# Editing a nanobody against heptaprenyl diphosphate synthase component 1

The nanobody covered a patchwork of helix and loop on its target, heptaprenyl diphosphate synthase component 1 from Exiguobacterium. All structures and outcomes here were computed by a predictive model, with no confirmation by experiment.

Target: MEQWTNESVVTDLARQIEQRMTHPYLTRHDIVPAVDMPLLRWMVELIDNESTEERQLVLATYFAHQALELHDQVKDCPNGSLERQLNVLAGDFASAQFYKILALFPADYSNRFGRTVQLVNGAKCTLALDDDISVATWMEANFGLVKTFSEVIGQSYLTSFGKQVIEQKATRLRQEQREQLSTLLAHAVA

Starting nanobody: QVQLVESGGGLVQAGGSLRLSCAASESLSENSRMGWFRQAPGPEREFVATIFWYTGFAYYRNSVKGRFTISRDNAKNTVYLQMNNMKPEDTAVYYCAAGEYDPSSRLYYKIYWGQGTQVTVSS

This is the structural model for those sequences.
Amino acid sequence: MEQWTNESVVTDLARQIEQRMTHPYLTRHDIVPAVDMPLLRWMVELIDNESTEERQLVLATYFAHQALELHDQVKDCPNGSLERQLNVLAGDFASAQFYKILALFPADYSNRFGRTVQLVNGAKCTLALDDDISVATWMEANFGLVKTFSEVIGQSYLTSFGKQVIEQKATRLRQEQREQLSTLLAHAVA
Amino acid sequence: QVQLVESGGGLVQAGGSLRLSCAASESLSENSRMGWFRQAPGPEREFVATIFWYTGFAYYRNSVKGRFTISRDNAKNTVYLQMNNMKPEDTAVYYCAAGEYDPSSRLYYKIYWGQGTQVTVSS
Repeated sequence: MEQWTNESVVTDLARQIEQRMTHPYLTRHDIVPAVDMPLLRWMVELIDNESTEERQLVLATYFAHQALELHDQVKDCPNGSLERQLNVLAGDFASAQFYKILALFPADYSNRFGRTVQLVNGAKCTLALDDDISVATWMEANFGLVKTFSEVIGQSYLTSFGKQVIEQKATRLRQEQREQLSTLLAHAVA
Repeated sequence: QVQLVESGGGLVQAGGSLRLSCAASESLSENSRMGWFRQAPGPEREFVATIFWYTGFAYYRNSVKGRFTISRDNAKNTVYLQMNNMKPEDTAVYYCAAGEYDPSSRLYYKIYWGQGTQVTVSS
């Protein structure tokens, strides 16, 4: 029985992400989504490395997050462009990976993640339409799936490393929003 | 800006072998990949092979699978393409490509291209 370390889990899961997201049509146009290594490392730090179930949930969460990110980027692509079409395709492909993995789990998991996908989509729509957004909406849009993942496995996602990942993404927020976020993160217990 | 320097192209007889190399001017991040494309006479450039920098996962065009092998040396920032059992239809200009993570693009790689190296397979 091979012993799993954090680095061996990250390596194995990154390889699976690359393999599942490498499609001949996307590759022909040199459009293969980049692996979000900070996100992957964040989720892996939360799991029991020996748990096959938790390693699979990392993958499912990753693909759901990636699918929603790719589809959200469609709004920034010119109508009729190849880039727009490839974002839709890549997002659909990631979504398929997510549902394929969740099919191996009890229906309760599909219900919990499905509700979160709905909430994240709603939050992303609000961010696209509203100039005066709340930090709570921004957090839901960007990290709602990681939060649900952490709850399913009985862990807190707001670790020291997780806060660093959140702060890196927050550089686009207005100063007032960044201050609100800093307060929120300072009161969060790991 | 990443610059790519290809080498190893040339003339080979059908059934022969060549090895292409491509050195990147800067260290690549763990989020990077490198690969090879080729363009024969005609308008369309085609994918040949790619390798992900962190994992070493390699992916190939079906027509070269089993004949070509892509590999990398992370310490030298270099990717290689070993081309065996070459056929006349492999004749093309081979371009090295590097995909580097771009924070402004976040979801996709920023692609850098080499100048190309001619590979000719005689019958």

Numbering runs sequentially along each chain, without an antibody scheme. The nanobody's CDR2 lay along the target helix bearing Ala14 and Glu18, CDR1 met target Met37, and CDR3 reached across the target's Asp30–Asp36 loop toward Leu70. Each candidate was made from, and compared with, the incumbent, the best design so far.

## 1. E100G, R106G and Y108F

In CDR3, Glu100 had no steady contact, Arg106 formed a salt bridge with target Glu69, and Tyr108 touched target Ile31, Val32, Pro33 and Leu70 while hydrogen-bonding to Asn87. The candidate scored below the incumbent. The model could not place it reliably. Two new glycines may have loosened the loop, but no edit could be blamed individually.

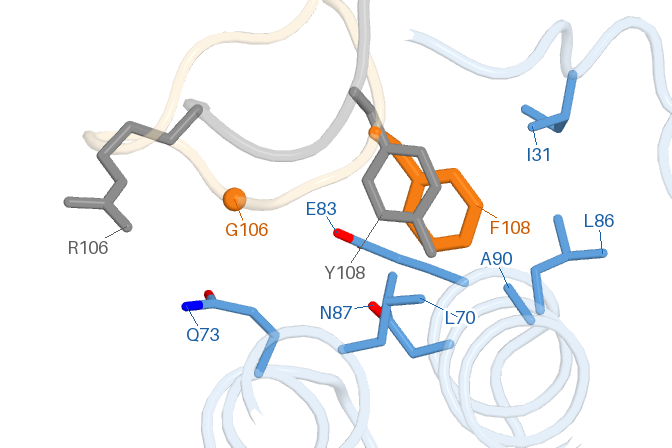
Y108F and R106G near target Ile31, Leu70 and Asn87, with old side chains gray, new ones orange and target residues blue. These views use one predicted model apiece and draw its polar contacts as dashes; the text goes by what most predictions agree on, which may be fewer bonds.

## 2. Y109A

Tyr109 in CDR3 rested against target Ala34. With alanine there, the nanobody was less likely to bind, by the model. Its placement became uncertain, perhaps because a methyl group could not fill the ring's space.

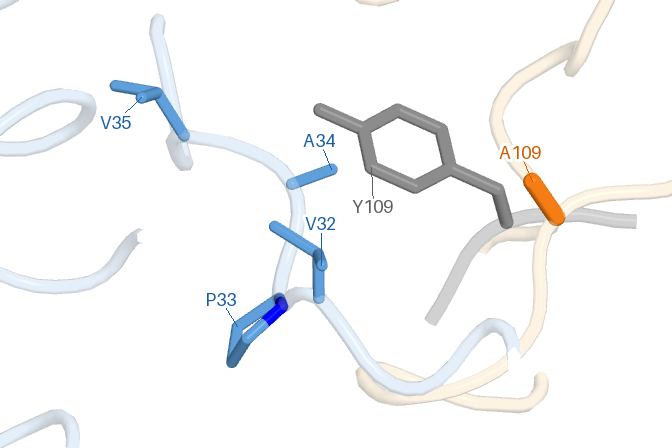
Y109A beside target Val32, Pro33, Ala34 and Val35.

## 3. N31F

Asn31 in CDR1 touched target Met37. Phenylalanine scored below it. No dependable pose emerged; although methionine often suits aromatic neighbors, the ring may have been too bulky here.

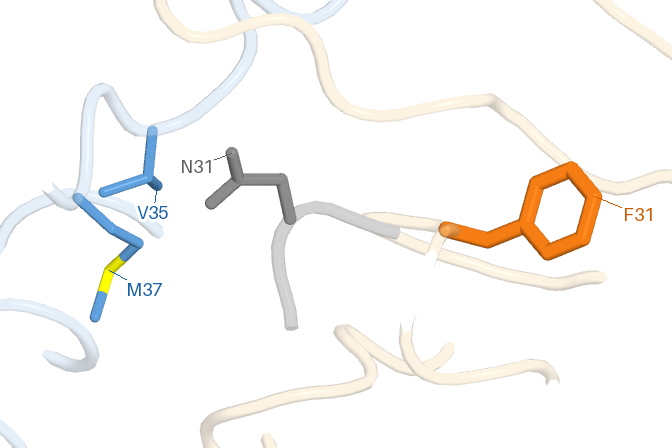
N31F overlaid on the earlier pose, near target Val35 and Met37.

## 4. Y108H

This edit changed only Tyr108, which lay against the target's Ile31–Pro33 stretch and Leu70 and hydrogen-bonded to Asn87. The result scored below the incumbent. Its pose was unresolved, and the smaller, more polar histidine probably suited those hydrophobic neighbors poorly.

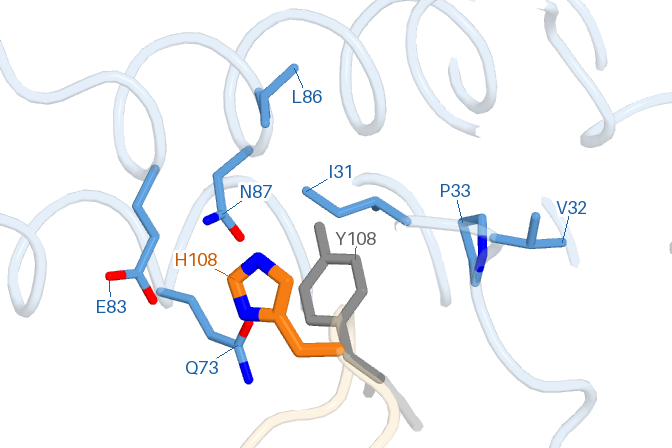
Y108H near target Ile31, Val32, Pro33 and Asn87.

## 5. F52L

Phe52 in CDR2 packed against target Glu18 and Val32. Leucine made binding less likely, by the model. The complex could not be positioned with confidence, suggesting that spanning helix and loop took a broad ring.

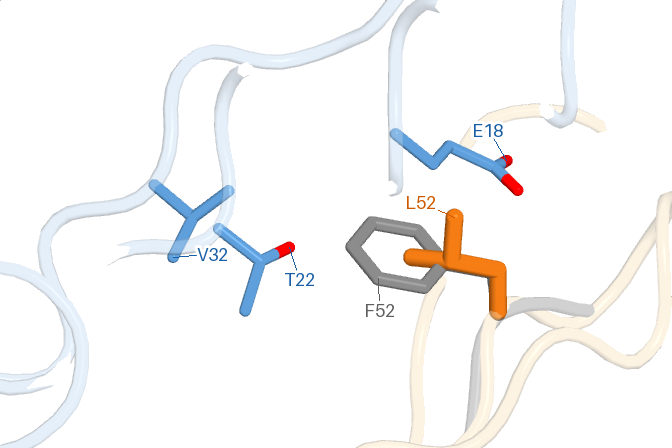
F52L overlaid on the earlier pose, with target Glu18, Thr22 and Val32.

## 6. E30K

The nanobody's Glu30, in CDR1, touched target Met37 and formed a salt bridge with Arg41. The charge reversal scored below the incumbent. No reliable pose remained, plausibly because lysine turned attraction to Arg41 into repulsion.

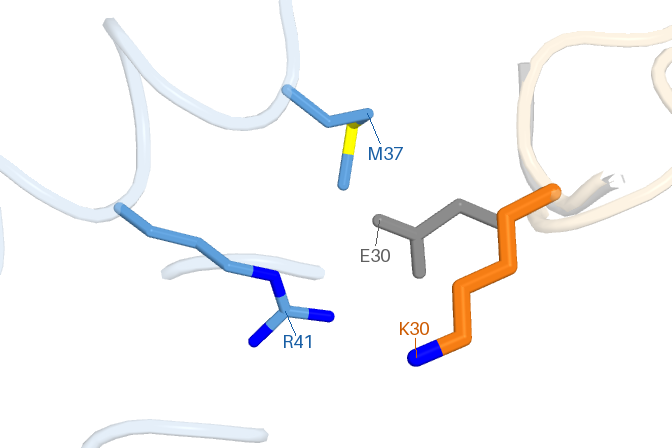
E30K overlaid on the earlier pose, near target Met37 and Arg41.

## 7. Y54F

Tyr54 in CDR2 hydrogen-bonded to target Glu7 and Thr11 and packed against Val10, Thr11, Ala14 and Met37. The candidate scored about level with the incumbent, which stayed. Phenylalanine kept the packing without the hydrogen bonds, so the hydroxyl apparently added little.

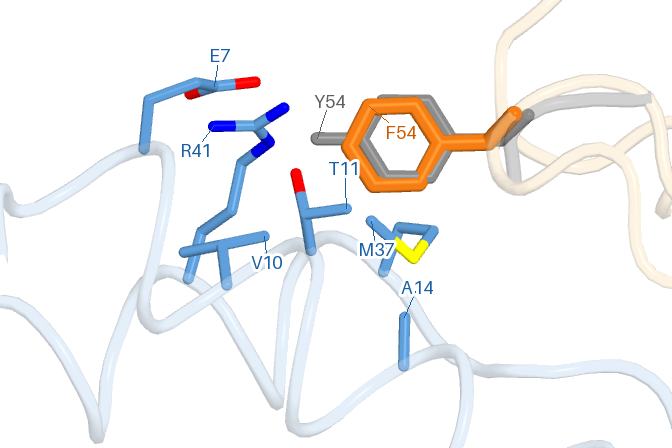
Y54F among target Glu7, Val10, Thr11, Ala14 and Met37.

## 8. G99K

Gly99 in CDR3 had no lasting contact with the target. Lysine scored far above it, and this candidate became the incumbent.

Lys99 formed a salt bridge with target Asp30 and a hydrogen bond to its backbone. The nanobody's Phe47 and Tyr59 also gained contacts with Asp30, and its Arg33 bonded to the backbone of target Val32. Some packing was lost, including that of Leu107 against target Glu69 and Leu70. A second positive charge at Asp30 probably anchored the target loop more firmly.

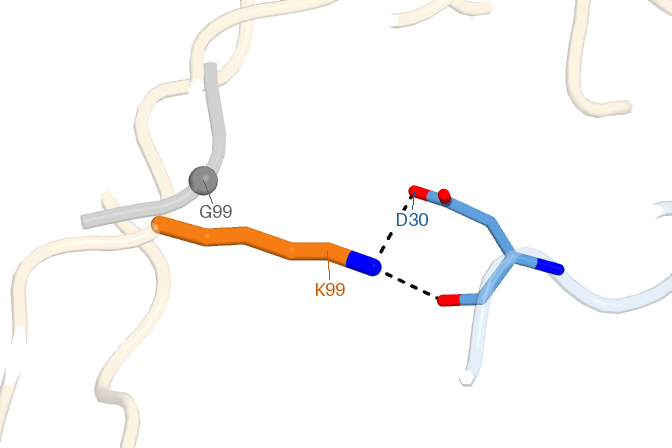
G99K beside target Asp30.

## 9. T55S, K99G and R106G

Thr55 in CDR2 packed against target Ala14, Arg15 and Glu18, hydrogen-bonding to the latter two. Lys99 held target Asp30, while Arg106 now only grazed the target. By the model, this candidate was far less likely to bind. It had no trustworthy pose. Undoing the lysine's earlier gain was a likely cause, though the other edits may have contributed.

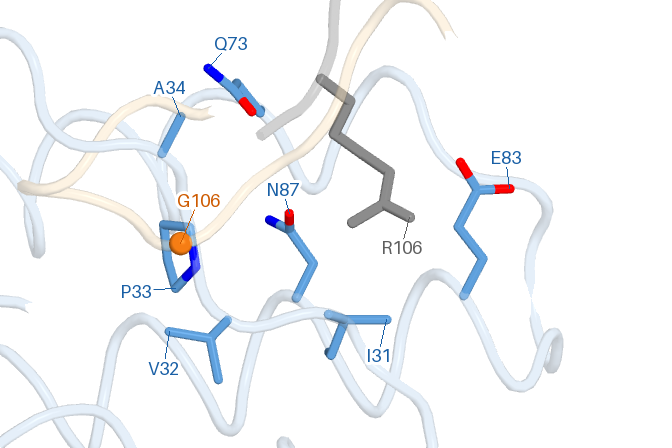
R106G overlaid on the earlier pose, near target Gln73, Glu83 and Asn87.

## 10. Y59H

Tyr59 in CDR2 lay against target Thr27, Asp30 and Val32 and hydrogen-bonded to Asp30. Histidine scored far below the incumbent. The model settled on no clear arrangement; the shorter side chain presumably could not supply both the packing and the bond.

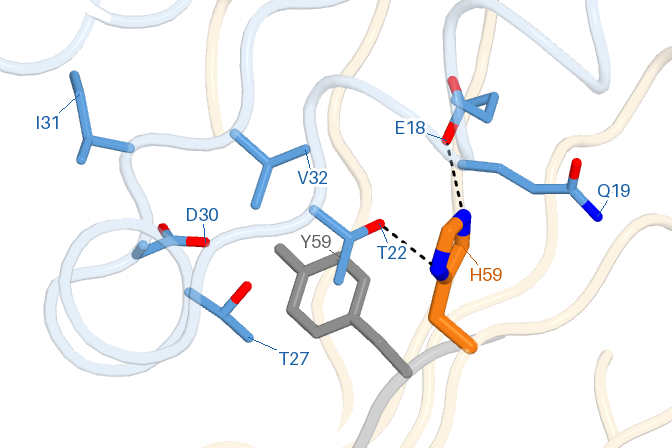
Y59H near target Thr27, Asp30 and Val32.

## 11. R33Y, Y54V and G56I

Arg33 in CDR1 formed a salt bridge with target Asp30 and bonded to the backbone of Asp30 and Val32. Tyr54 contacted target Glu7, Val10, Thr11 and Met37, and Gly56 brushed Arg15. Together the edits scored far below the incumbent. The pose was uncertain. Removing a charge from beside Asp30 was a plausible cause, inseparable here from the CDR2 changes.

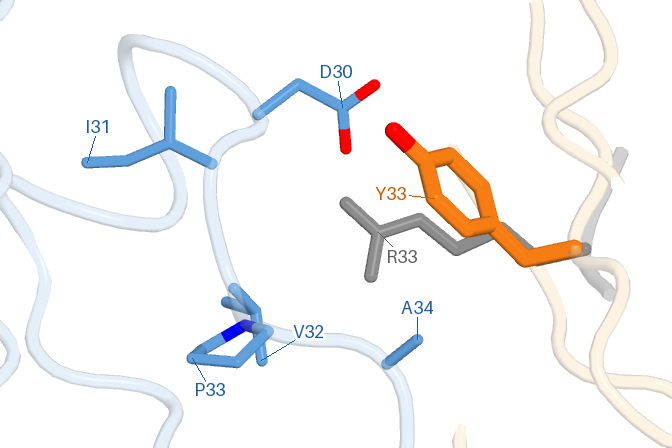
R33Y overlaid on the earlier pose, beside target Asp30 through Ala34.

## 12. Y54W

Tyr54 still bonded to target Glu7 and Thr11 and touched Val10 and Met37. Tryptophan left the nanobody far less likely to bind, by the model. It packed only against target Thr11, and losses spread to other residues, including the salt bridge from Arg33 to target Asp30. The larger ring probably pushed the nanobody out of position.

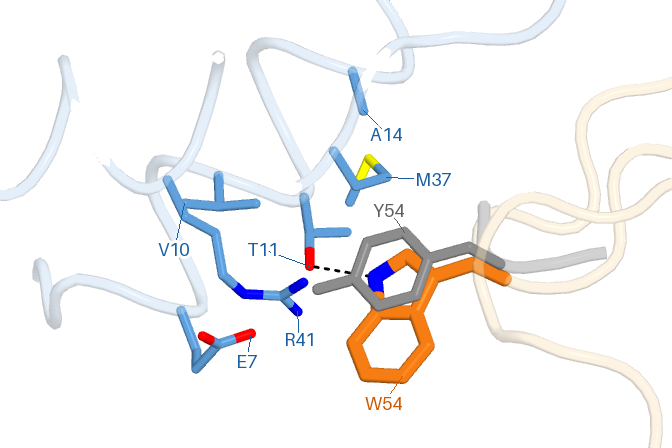
Y54W among target Val10, Thr11, Ala14 and Met37.

## 13. Y108F

In the incumbent's pose, Tyr108 hydrogen-bonded to target Glu69. Phenylalanine scored above it and was carried forward with Lys99.

Phe108 packed against target Pro33 and Leu70, while neighboring Tyr109 gained hydrogen bonds to the backbone of target Val32 and Ala34. Losing the hydroxyl seemingly let the ring settle onto hydrophobic surface. Candidate 1 had included this edit, but with two glycines and without Lys99, showing how little a combined result says about each part.

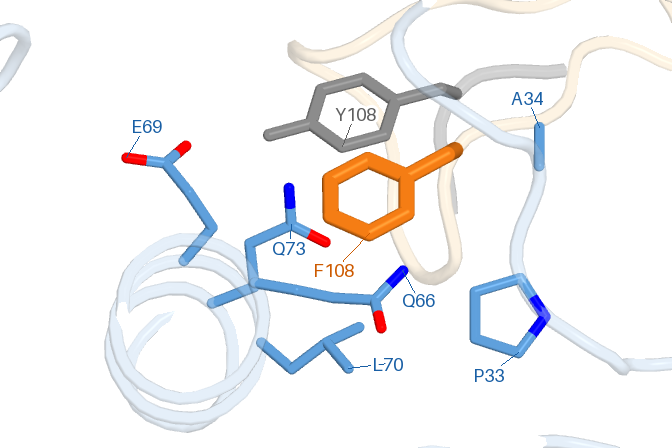
Y108F near target Pro33, Glu69 and Leu70.

## 14. Y54F, K99R and F108R

Tyr54 contacted target Glu7, Thr11 and Met37, Lys99 held Asp30, and Phe108 lay against Pro33 and Leu70. This combination scored below the incumbent.

Phe54 kept the packing, Arg99 reproduced lysine's bonds, and Arg108 traded hydrophobic contact for a salt bridge with target Glu69. Meanwhile, Arg33 lost its bridge to target Asp30, and Arg106 approached the like-charged target Arg172. Since Y54F alone had been neutral earlier, the new arginines were the likelier culprits.

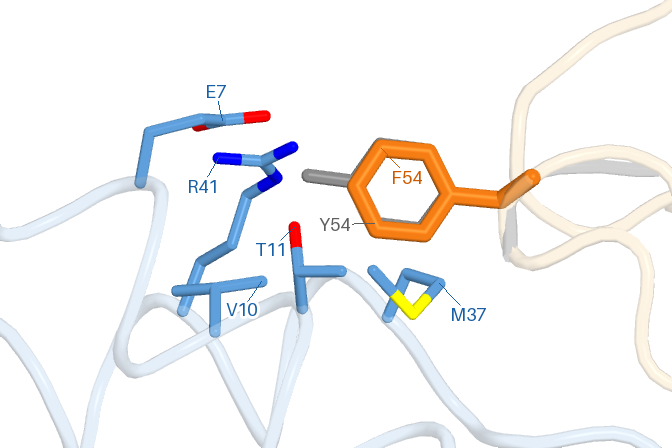
Y54F near target Glu7, Val10, Thr11 and Met37.

## 15. Y54L, S104T and R106K

Tyr54 had the same partners as before. In CDR3, Ser104 hydrogen-bonded to target Arg172, and Arg106 formed a salt bridge with target Glu83. The model rated this candidate more likely to bind, making it the incumbent.

Leu54 touched target Met37, Thr104 packed against Arg172, and Lys106 lay against Asp76, Cys77 and Glu83. Tyr109 gave up its bonds to the target backbone and packed against Ile31. Packing had replaced several polar bonds, but the contacts did not clearly explain the gain, and no single edit could take credit.

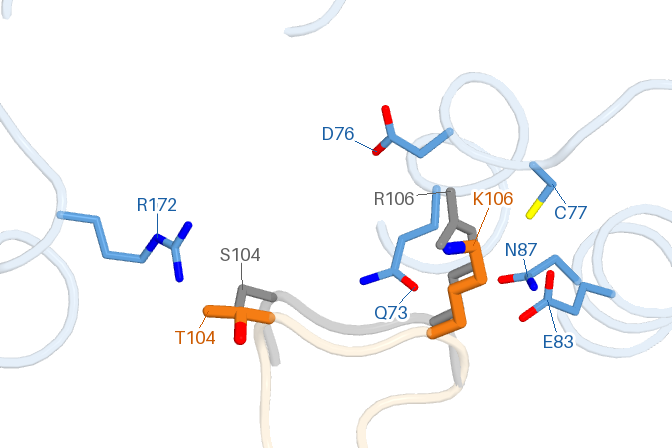
R106K and S104T near target Asp76, Cys77, Glu83 and Arg172.

## 16. N31R, T55V and Y101R

Asn31 touched target Met37 and bonded to the backbone of Val35. Thr55 hydrogen-bonded to target Arg15 and Glu18, and Tyr101 in CDR3 packed against Ala34 and bonded to Asp36. The candidate scored far below the incumbent. No convincing pose was found. Valine lacked threonine's hydroxyl and the arginines may have crowded the target loop, but these effects could not be separated.

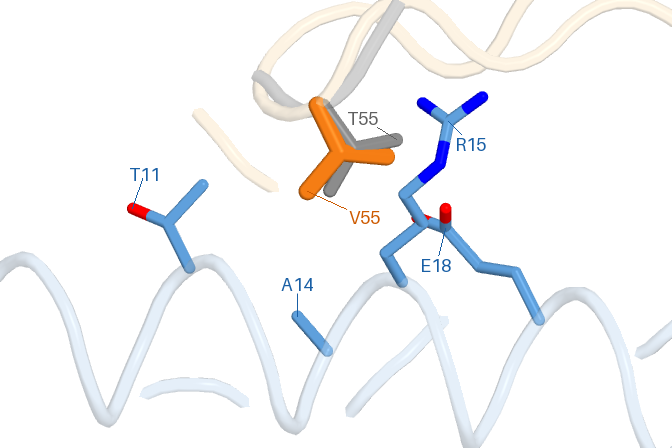
T55V overlaid on the earlier pose, beside target Ala14, Arg15 and Glu18.

## What this target wants from a binder

Candidate 15 was the best overall, carrying Y54L, G99K, S104T, R106K and Y108F. It scored far above the starting nanobody, with a confidently predicted interface.

Final nanobody: QVQLVESGGGLVQAGGSLRLSCAASESLSENSRMGWFRQAPGPEREFVATIFWLTGFAYYRNSVKGRFTISRDNAKNTVYLQMNNMKPEDTAVYYCAAKEYDPTSKLFYKIYWGQGTQVTVSS

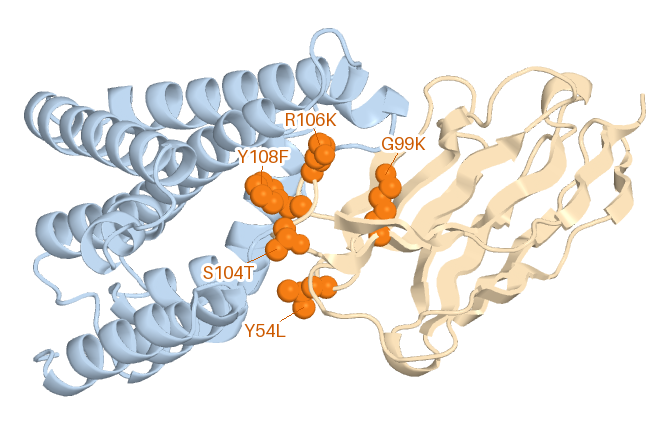
The final complex, with the target pale blue, the nanobody pale orange and side chains that differ from the start as orange spheres.

The predictions favored surrounding target Asp30 with positive charge and hydrogen-bond donors, supplied by the nanobody's Arg33, Lys99 and Tyr59. They also favored aromatic rings at binder positions 52, 108 and 109: phenylalanine between target Glu18 and Val32, phenylalanine against Leu70, and tyrosine along the loop. Near target Met37, they preferred an acidic residue at binder position 30, facing target Arg41, and a compact one at 31. Position 54 accepted phenylalanine or, alongside other edits, leucine. Support for Thr55, Tyr101, Thr104 and Lys106 was weaker, resting on contacts and combined edits.

The changes to avoid, by these predictions, were excess bulk at binder positions 31 and 54, positive charge at 30, histidine at 59 or 108, and smaller side chains at 52 or 109.